Mutating an antibody Fv against the petrobactin biosynthesis protein AsbD

The target is AsbD from Bacillales, a protein involved in making the siderophore petrobactin. The site is largely helical, with adjoining loops, and mixes charged and hydrophobic side chains.

Target sequence: MTRQQLIKSIYDIMENSLELQTLSSFNEDARLNEDLYMDSIMVLQLILHIELDLGISIPDEVLVPRDFKTVGTLASFLEKQQKVV

Starting Fv: VH: EVQLVESGGGLVKPGGSLKLSCAASGFTFSRHYMSWVRQTPEKRLEWVAMINHPGDEKYYPDSVKGRFTISRDNAKNTLYLQMSSLRSEDTAMYYCARVGDWGEFAYWGQGTLVTVSA VL: DIQMTQSPASQSASLGESVTITCLASQTVVILLAWYQQKPGKSPQLLIYAASYLADGVPSRFSGSGSGTKFSFKISSLQAEDFVSYYCQQSFSYLYTFGGGTKLEIK

The two are predicted to dock like this:
């Protein structure tokens, strides 16, 4: 998937599966916690939906806190992670 | 510098009420989850409440649910804990804490002591 | 509720030694585990978050590892200020729980 397709998928999961009410603040620079009000539990739910909906493998050992700071850093992580076979 | 300063602790009889305050400075208060954590005389740490950024989502363990209310005033950078129907097992040092992205408590106040005894 | 079983409850060691403290979760917490140090008369201080990541300003002699249900916290080359209490904490559920604590004492 392209970066733009990944960002669109992140938005759709946040809207439909997590039911976030903060998506008026969504952009690549949006911080998942400070701007979108996601806690640690919601981050794990987002990861699960990415694995199930996009087929991208995200095992525990690849979870790095800096990759989950913003929508942009998450998109960059997924670009890299989808290429790991 | 992040600072959290609790106040409002004291001695109270069983069945009584008390309201704790936490003054926050050195960060944008409205952009963080906030929590109350207590430490018993036996040195056990117990989480007692958490509140989201605007204050419309609140979380409690069963041990305090219905008796404690967490609230926040983002205009005053202040977190609150209203305690009612207090019991001797509520005796503890009460800490205000800022919740990090992964649910860690990165910043703590110095605590305020609540003693519940007859 | 997720039960956190922290062991040992107390540990004696000498300066310069290494110690390992363990937390076992009753169900998976993925990597949502933190470690705290508490000095007498002070509030807890975050050392490790997300199982293995050092908080800002924490010396590299502190380390954490694990995921799922078993987590380890290690102090290498013990210094005098390290002989205090340590706690783990999980954040996988909205019912956050702490381990029972470990008091580290100088031999």
């Amino acid at each position: 998937m392209t970066r733009q397709q990944l960002i669109k998928s992140i938005y759709d999961i946040m809207e439909n599966s997590l039911e976030l009410q903060t998506l008026s603040s969504f952009n690549e620079d949006a911080r998942l916690n400070e701007d979108l009000y996601m806690d640690s539990i919601m981050v794990l739910q987002l990861i699960l939906h990415i694995e199930l909906d996009l087929g991208i493998s995200i095992p525990d050992e690849v979870l790095v806190p800096r990759d989950f700071k913003t929508v942009g850093t998450l998109a960059s992580f997924l670009e890299k992670q989808q290429k790991v076979v | 510098e992040v600072q959290l300063v609790e106040s409002g602790g004291g001695l109270v009889k069983p069945g009584g009420s008390l309201k704790l305050s936490c003054a926050a400075s050195g960060f944008t208060f409205s952009r963080h989850y906030m929590s109350w954590v207590r430490q018993t005389p036996e040195k056990r740490l117990e989480w007692v409440a958490m509140i989201n950024h605007p204050g419309d989502e609140k979380y409690y363990p069963d041990s305090v649910k219905g008796r404690f209310t967490i609230s926040r005033d983002n205009a005053k950078n202040t977190l609150y804990l209203q305690m009612s129907s207090l019991r001797s097992e509520d005796t503890a040092m009460y800490y205000c804490a800022r919740v990090g992205d992964w649910g860690e408590f990165a910043y703590w106040g110095q605590g305020t002591l609540v003693t519940v005894s007859a | 509720d997720i039960q956190m079983t922290q062991s040992p409850a107390s540990q004696s060691a000498s300066l310069g030694e290494s110690v390992t403290i363990t937390c076992l979760a009753s169900q998976t917490v993925v990597i949502l585990l933190a470690w705290y140090q508490q000095k007498p008369g002070k509030s807890p201080q975050l050392l490790i978050y997300a199982a293995s990541y050092l908080a800002d300003g924490v010396p590299s002699r502190f380390s954490g590892s694990g995921s799922g249900t078993k987590f380890s916290f290690k102090i290498s080359s013990l210094q005098a200020e390290d002989f205090v209490s340590y706690y783990c904490q999980q954040s996988f559920s909205y019912l956050y729980t702490f381990g029972g604590g470990t008091k580290l004492e100088i031999k």

The site spans target residues Arg31 to Leu44 and Asp60 to Lys69. Numbering runs sequentially along each chain, without an antibody numbering scheme. All structures and outcomes here are computed, and none is measured. Each mutant is made from, and compared with, the best design so far, called the template.

What does heavy Asp101Ser do? It is expected to reduce affinity. In CDR-H3, the aspartate forms a salt bridge with target Lys69 and a hydrogen bond with target Asn33, while serine merely touches Asn33. Losing these polar links probably outweighs the relief of removing a negative charge near target Glu34.

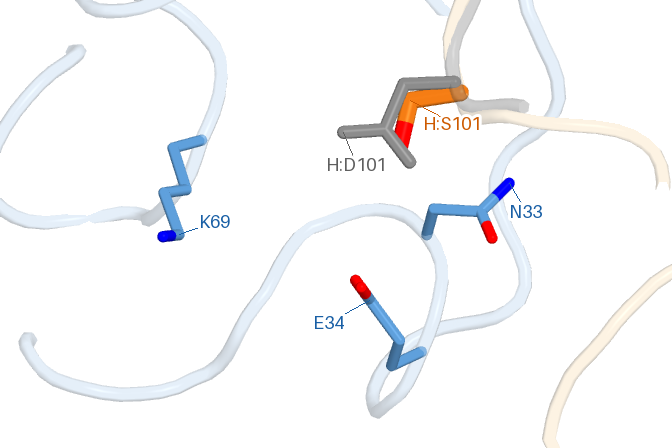
Heavy Asp101Ser beside target Asn33, Glu34 and Lys69, with the old side chain gray, the new one orange and target residues blue. Here and below, any dashes link polar atoms that lie close in one sampled model; the discussion ignores those that don't recur across predictions.

How does light Leu32Tyr/Phe92Tyr fare? It is a far poorer predicted binder. Leu32 in CDR-L1 and Phe92 in CDR-L3 both rest against target Leu44, with Leu32 also meeting Ser40. The mutant cannot be placed reliably. Larger, more polar side chains may crowd this hydrophobic spot, though neither mutation is tested alone.

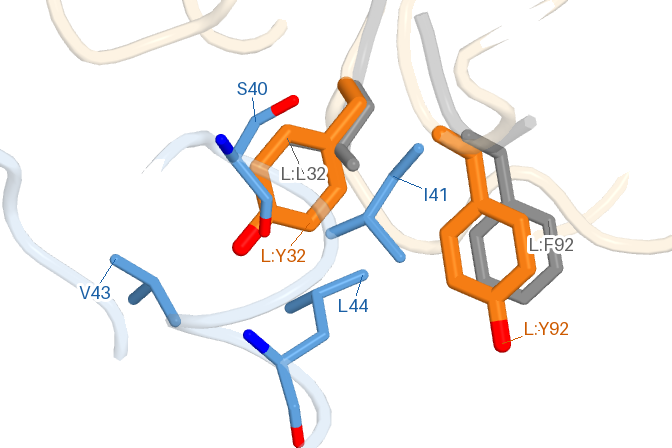
Light Leu32Tyr/Phe92Tyr overlaid on the template pose, near target Ser40, Ile41 and Leu44.

What follows from heavy Arg31Ser with light Phe92Trp/Tyr94Val? The mutant is expected to be a much weaker binder, with no dependable pose. It gives up the CDR-H1 arginine's salt bridge to target Asp35 and light Tyr94's hydrogen bond to target Asp39, while adding bulk beside target Leu44. Any of these could contribute.

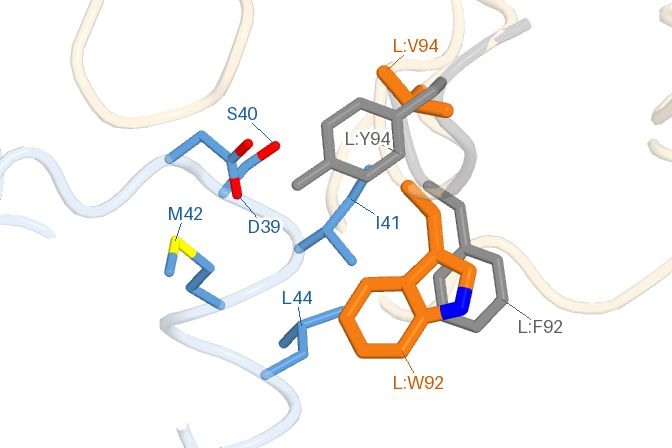
Light Phe92Trp/Tyr94Val overlaid on the template pose, near target Asp39, Ile41 and Leu44.

What is the effect of light Val30Ile/Tyr53Ser/Phe92Leu? The combination is predicted to be severely damaging, and its position is uncertain. The changes at 30 and 92 keep hydrophobic groups where the template meets target Leu44. Tyr53Ser is more drastic, removing a CDR-L2 ring that covers target Val64 and Pro65 and hydrogen-bonds to the Leu63 backbone, so it is a plausible but unproven cause.

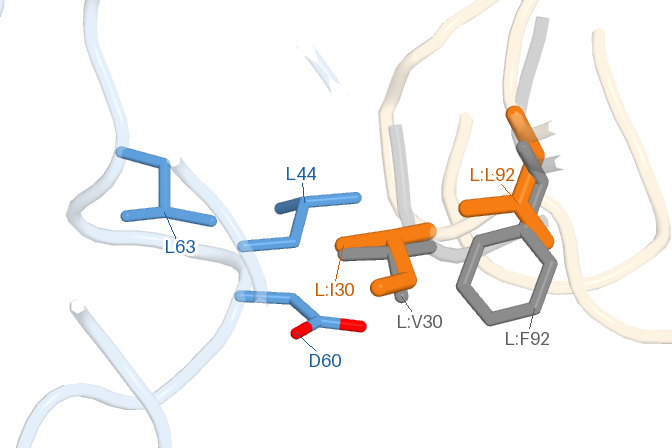
Light Val30Ile/Phe92Leu beside target Leu44, Asp60 and Leu63.

How does heavy Asp101Trp compare? It is expected to reduce affinity sharply, and no trustworthy complex emerges. Like serine, tryptophan cannot pair with target Lys69. Its larger penalty suggests that the bulky indole is also hard to accommodate near target Asn33.

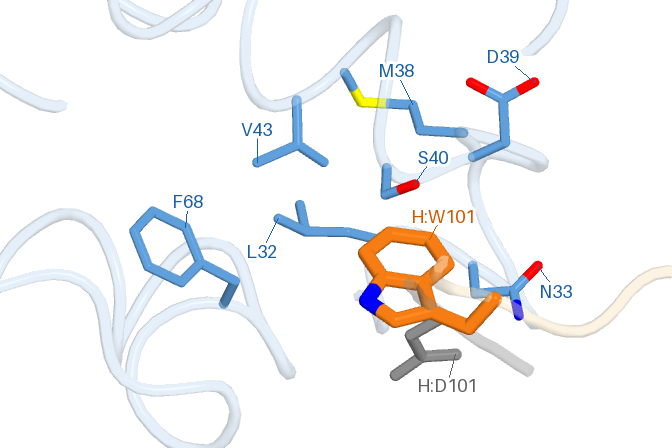
Heavy Asp101Trp among target Asn33, Asp39, Ser40, Val43 and Phe68.

What happens with light Ile31Glu? Predicted binding becomes far weaker, and the pose is unresolved. This CDR-L1 isoleucine lies against target Leu63. Glutamate probably spoils that hydrophobic contact while bringing negative charge toward target Asp60 and Glu61.

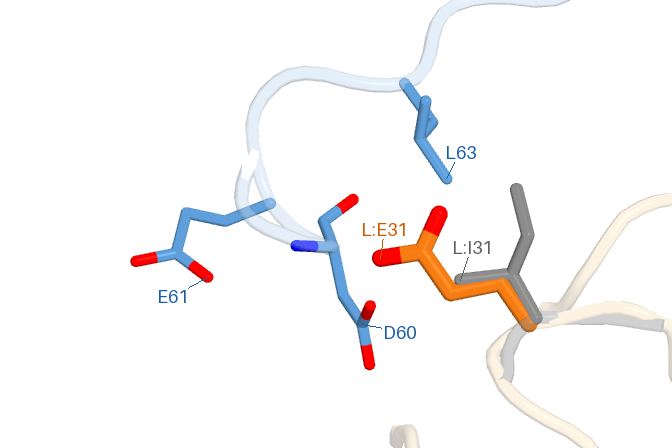
Light Ile31Glu overlaid on the template pose, near target Asp60, Glu61 and Leu63.

What does heavy Tyr33His with light Tyr94Val yield? This is a much poorer predicted binder, lacking a credible pose. Both tyrosines touch target Asp39. The heavy one, in CDR-H1, also hydrogen-bonds to the target Tyr37 backbone, and the light one meets target Ile41. Shrinking both may leave this stretch poorly covered.

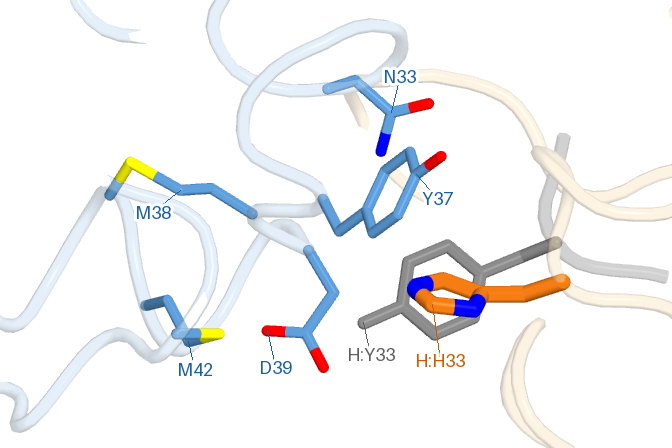
Heavy Tyr33His beside target Asn33, Tyr37, Met38 and Asp39.

Where does heavy Gly100Lys with light Ser91Thr/Phe92Ile lead? It is predicted to be highly damaging, leaving the arrangement in doubt. Heavy Gly100 just brushes target Asn33, and light Ser91 hydrogen-bonds through its backbone to target Ser40. A long lysine or branched neighbours in CDR-L3 might distort these loops, but their effects cannot be separated.

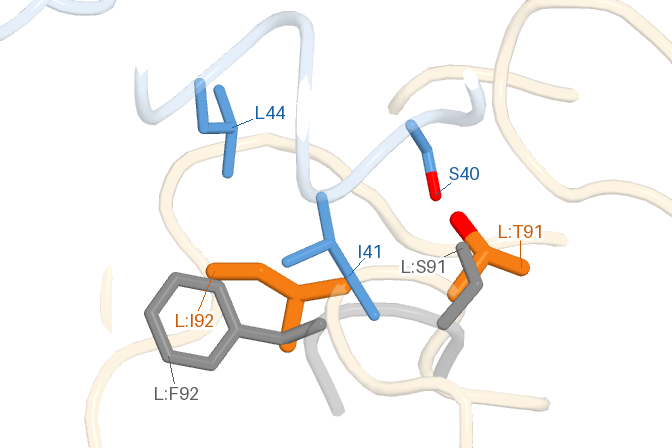
Light Ser91Thr/Phe92Ile overlaid on the template pose, near target Ser40, Ile41 and Leu44.

How does heavy His53Thr with light Leu32Ser perform? A much weaker binder is expected, and it has no settled placement. In CDR-H2, His53 hydrogen-bonds to the side chain and backbone of target Asn33 and leans on Tyr37. Threonine may be too short to do this, while serine at light 32 offers little hydrophobic surface to target Leu44.

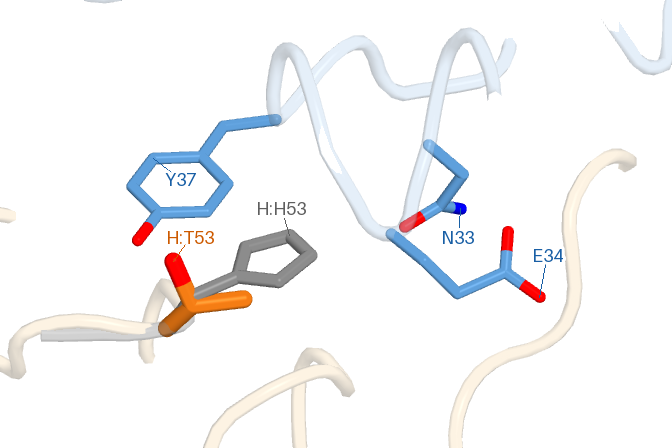
Heavy His53Thr overlaid on the template pose, near target Asn33, Glu34 and Tyr37.

What comes of heavy Asp101Phe with light Phe92Tyr? The pair is expected to reduce affinity. Heavy Phe101 contacts target Asn33, Asp39, Ser40 and Val43 and makes backbone hydrogen bonds with Ser40, but the Lys69 salt bridge is gone, and heavy Trp102 loses target Val43. The new contacts apparently fail to compensate. Light Tyr92 still meets target Leu44, which shifts suspicion for the earlier double-tyrosine result toward Leu32Tyr.

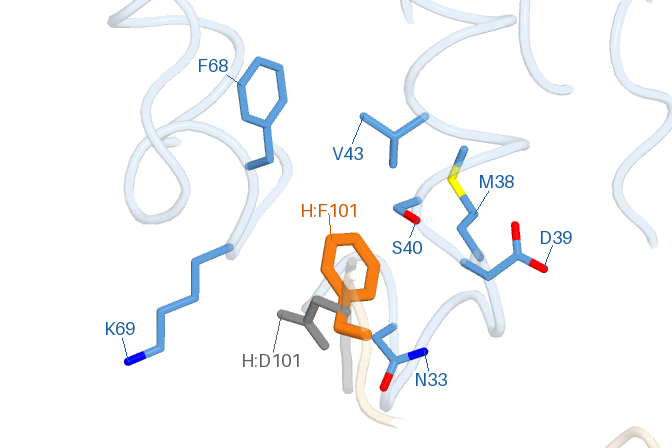
Heavy Asp101Phe among target Asn33, Ser40, Val43 and Lys69.

What does light Val30His do? It is expected to enhance affinity, and the mutant becomes the template. Valine touches only target Leu44. Histidine keeps that contact and also reaches target Asp60, forming a hydrogen bond. A polar partner seems to suit this carboxylate at the border of the hydrophobic patch.

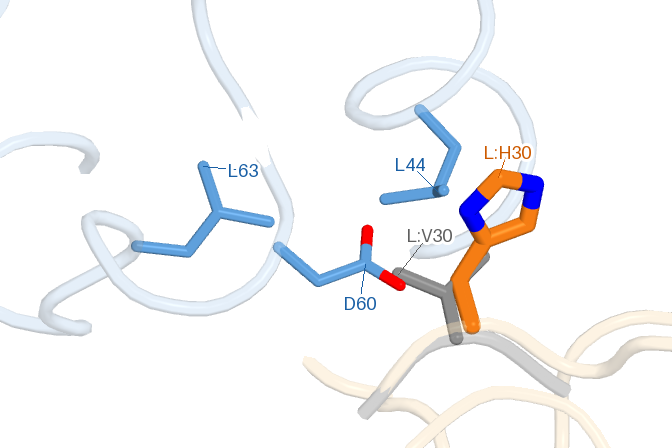
Light Val30His beside target Leu44, Asp60 and Leu63.

How does heavy Arg31Ser/Gly103Asp fare? It is a far poorer predicted binder, with no reliable pose. Although it sits near the target's own Arg31, heavy Arg31 pairs with target Asp35 and hydrogen-bonds to the Glu34 backbone. Its removal, together with a new carboxylate where heavy Gly103 skims target Ser40, makes the antibody more negative against an acidic surface. That may explain the loss, but neither mutation is isolated.

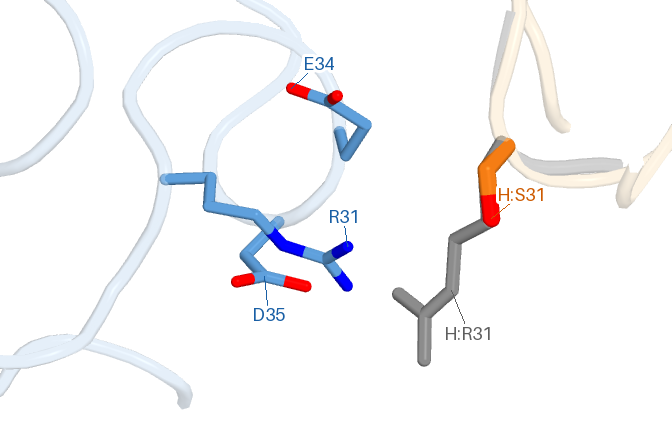
Heavy Arg31Ser overlaid on the template pose, near target Arg31, Glu34 and Asp35.

What is the effect of heavy Tyr33Phe with light His30Ser/Phe92Ala? The mutant is expected to be a stronger binder, and all three mutations carry forward. Heavy Phe33 loses the hydrogen bond to the target Tyr37 backbone but nestles against Asn33, Tyr37, Met38 and Asp39. Light Ser30 leaves target Leu44 yet keeps the bond to Asp60. Light Ala92 only grazes target Ile41 and Leu44, while light Tyr96 gains contacts with Ser40 and Ile41. Smaller side chains may let the surfaces settle together, though the credit belongs to the set.

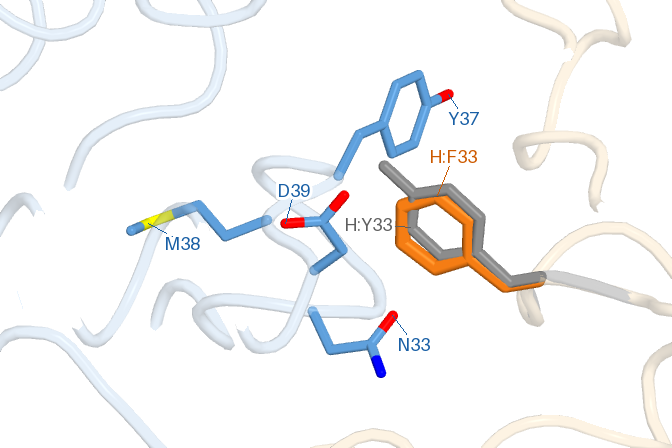
Heavy Tyr33Phe beside target Asn33, Tyr37, Met38 and Asp39.

What follows from heavy His53Gln with light Leu32Val? The pair is predicted to be advantageous and joins the template. Glutamine preserves the hydrogen bonding to target Asn33 and the contact with Tyr37, while valine keeps target Leu44 but releases Ser40. Compared with the earlier threonine and serine, these residues retain polar reach and hydrophobic character, respectively. The contacts do not explain the gain, since light Tyr96 loses its new interactions and heavy Asp101 its hydrogen bond to target Asn33.

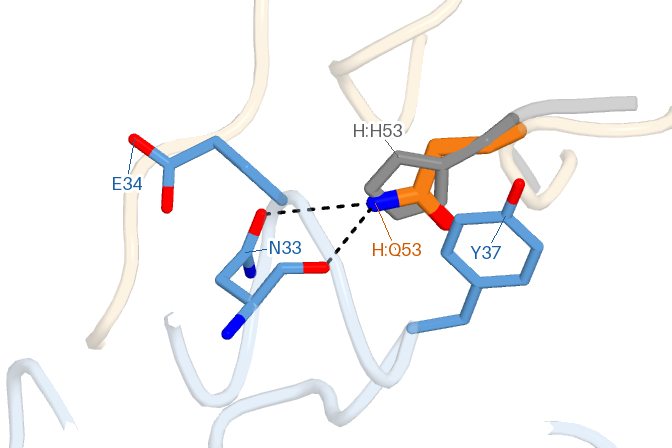
Heavy His53Gln beside target Asn33, Glu34 and Tyr37.

How does heavy Pro54Asn with light Ser93Phe compare? It is predicted to be tolerated, with about the same affinity, so the template stays. Asparagine lies against target Tyr37 as proline does, and phenylalanine, like serine, scarcely reaches target Ile41. Light Ser30 picks up target Leu44 without evident benefit.

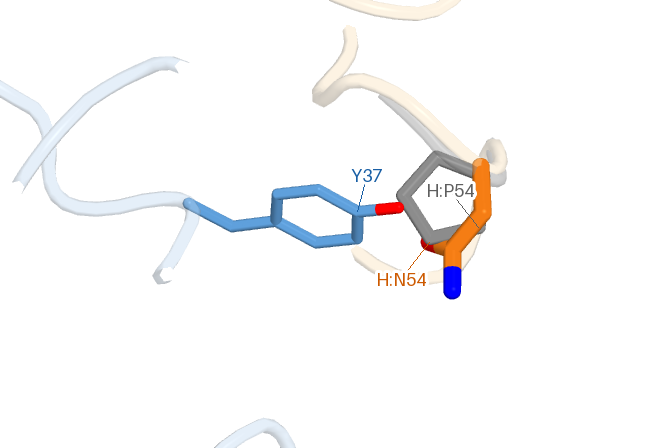
Heavy Pro54Asn beside target Tyr37.

What happens with heavy Met50Arg and light Tyr53Trp? Predicted affinity is essentially unchanged, and neither mutation is kept. Arginine turns a marginal contact with target Asp39 into a salt bridge, and tryptophan covers target Val64 and Pro65 as tyrosine does. Heavy His32 gains contact with target Glu34, but heavy Gln53 loses its hydrogen bond to the Asn33 side chain, so gains and losses may cancel.

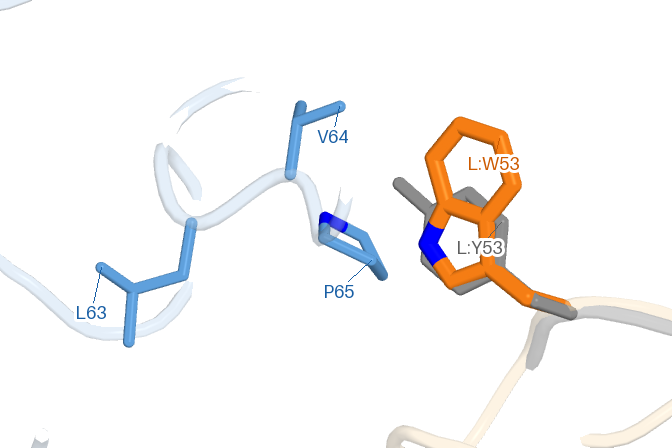
Light Tyr53Trp beside target Leu63, Val64 and Pro65.

The best design overall carries heavy Tyr33Phe/His53Gln and light Val30Ser/Leu32Val/Phe92Ala. It is a far better predicted binder than the starting Fv, and its interface is modelled with confidence.

Final Fv: VH: EVQLVESGGGLVKPGGSLKLSCAASGFTFSRHFMSWVRQTPEKRLEWVAMINQPGDEKYYPDSVKGRFTISRDNAKNTLYLQMSSLRSEDTAMYYCARVGDWGEFAYWGQGTLVTVSA VL: DIQMTQSPASQSASLGESVTITCLASQTVSIVLAWYQQKPGKSPQLLIYAASYLADGVPSRFSGSGSGTKFSFKISSLQAEDFVSYYCQQSASYLYTFGGGTKLEIK

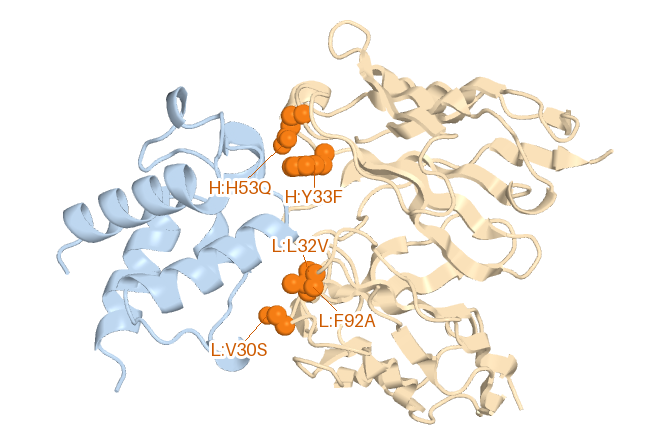
The final complex, with the target pale blue, the Fv pale orange and side chains that differ from the start as orange spheres.

On the heavy chain, the predictions favor charges matched to the target: Asp101 opposite Lys69 and, on less direct evidence, Arg31 opposite Asp35. They also favor phenylalanine at heavy 33 against target Tyr37 to Asp39, and a polar side chain at heavy 53 long enough to bond with target Asn33. Heavy Trp102, never mutated, covers target Val43, Pro65 and Phe68.

On the light chain, they favor a hydrogen-bond donor at 30 for target Asp60, hydrophobic residues at 31 and 32 for target Leu63 and Leu44, an aromatic ring at 53 over target Val64 and Pro65, and Tyr94 for target Asp39 and Ile41. Alanine suffices at light 92. Many of these preferences rest on combined mutations. The clearest things to avoid are replacing heavy Asp101, especially with tryptophan, and placing glutamate at light 31. Added bulk at light 32 and loss of the rings at light 53 or 94 also accompany poor predictions.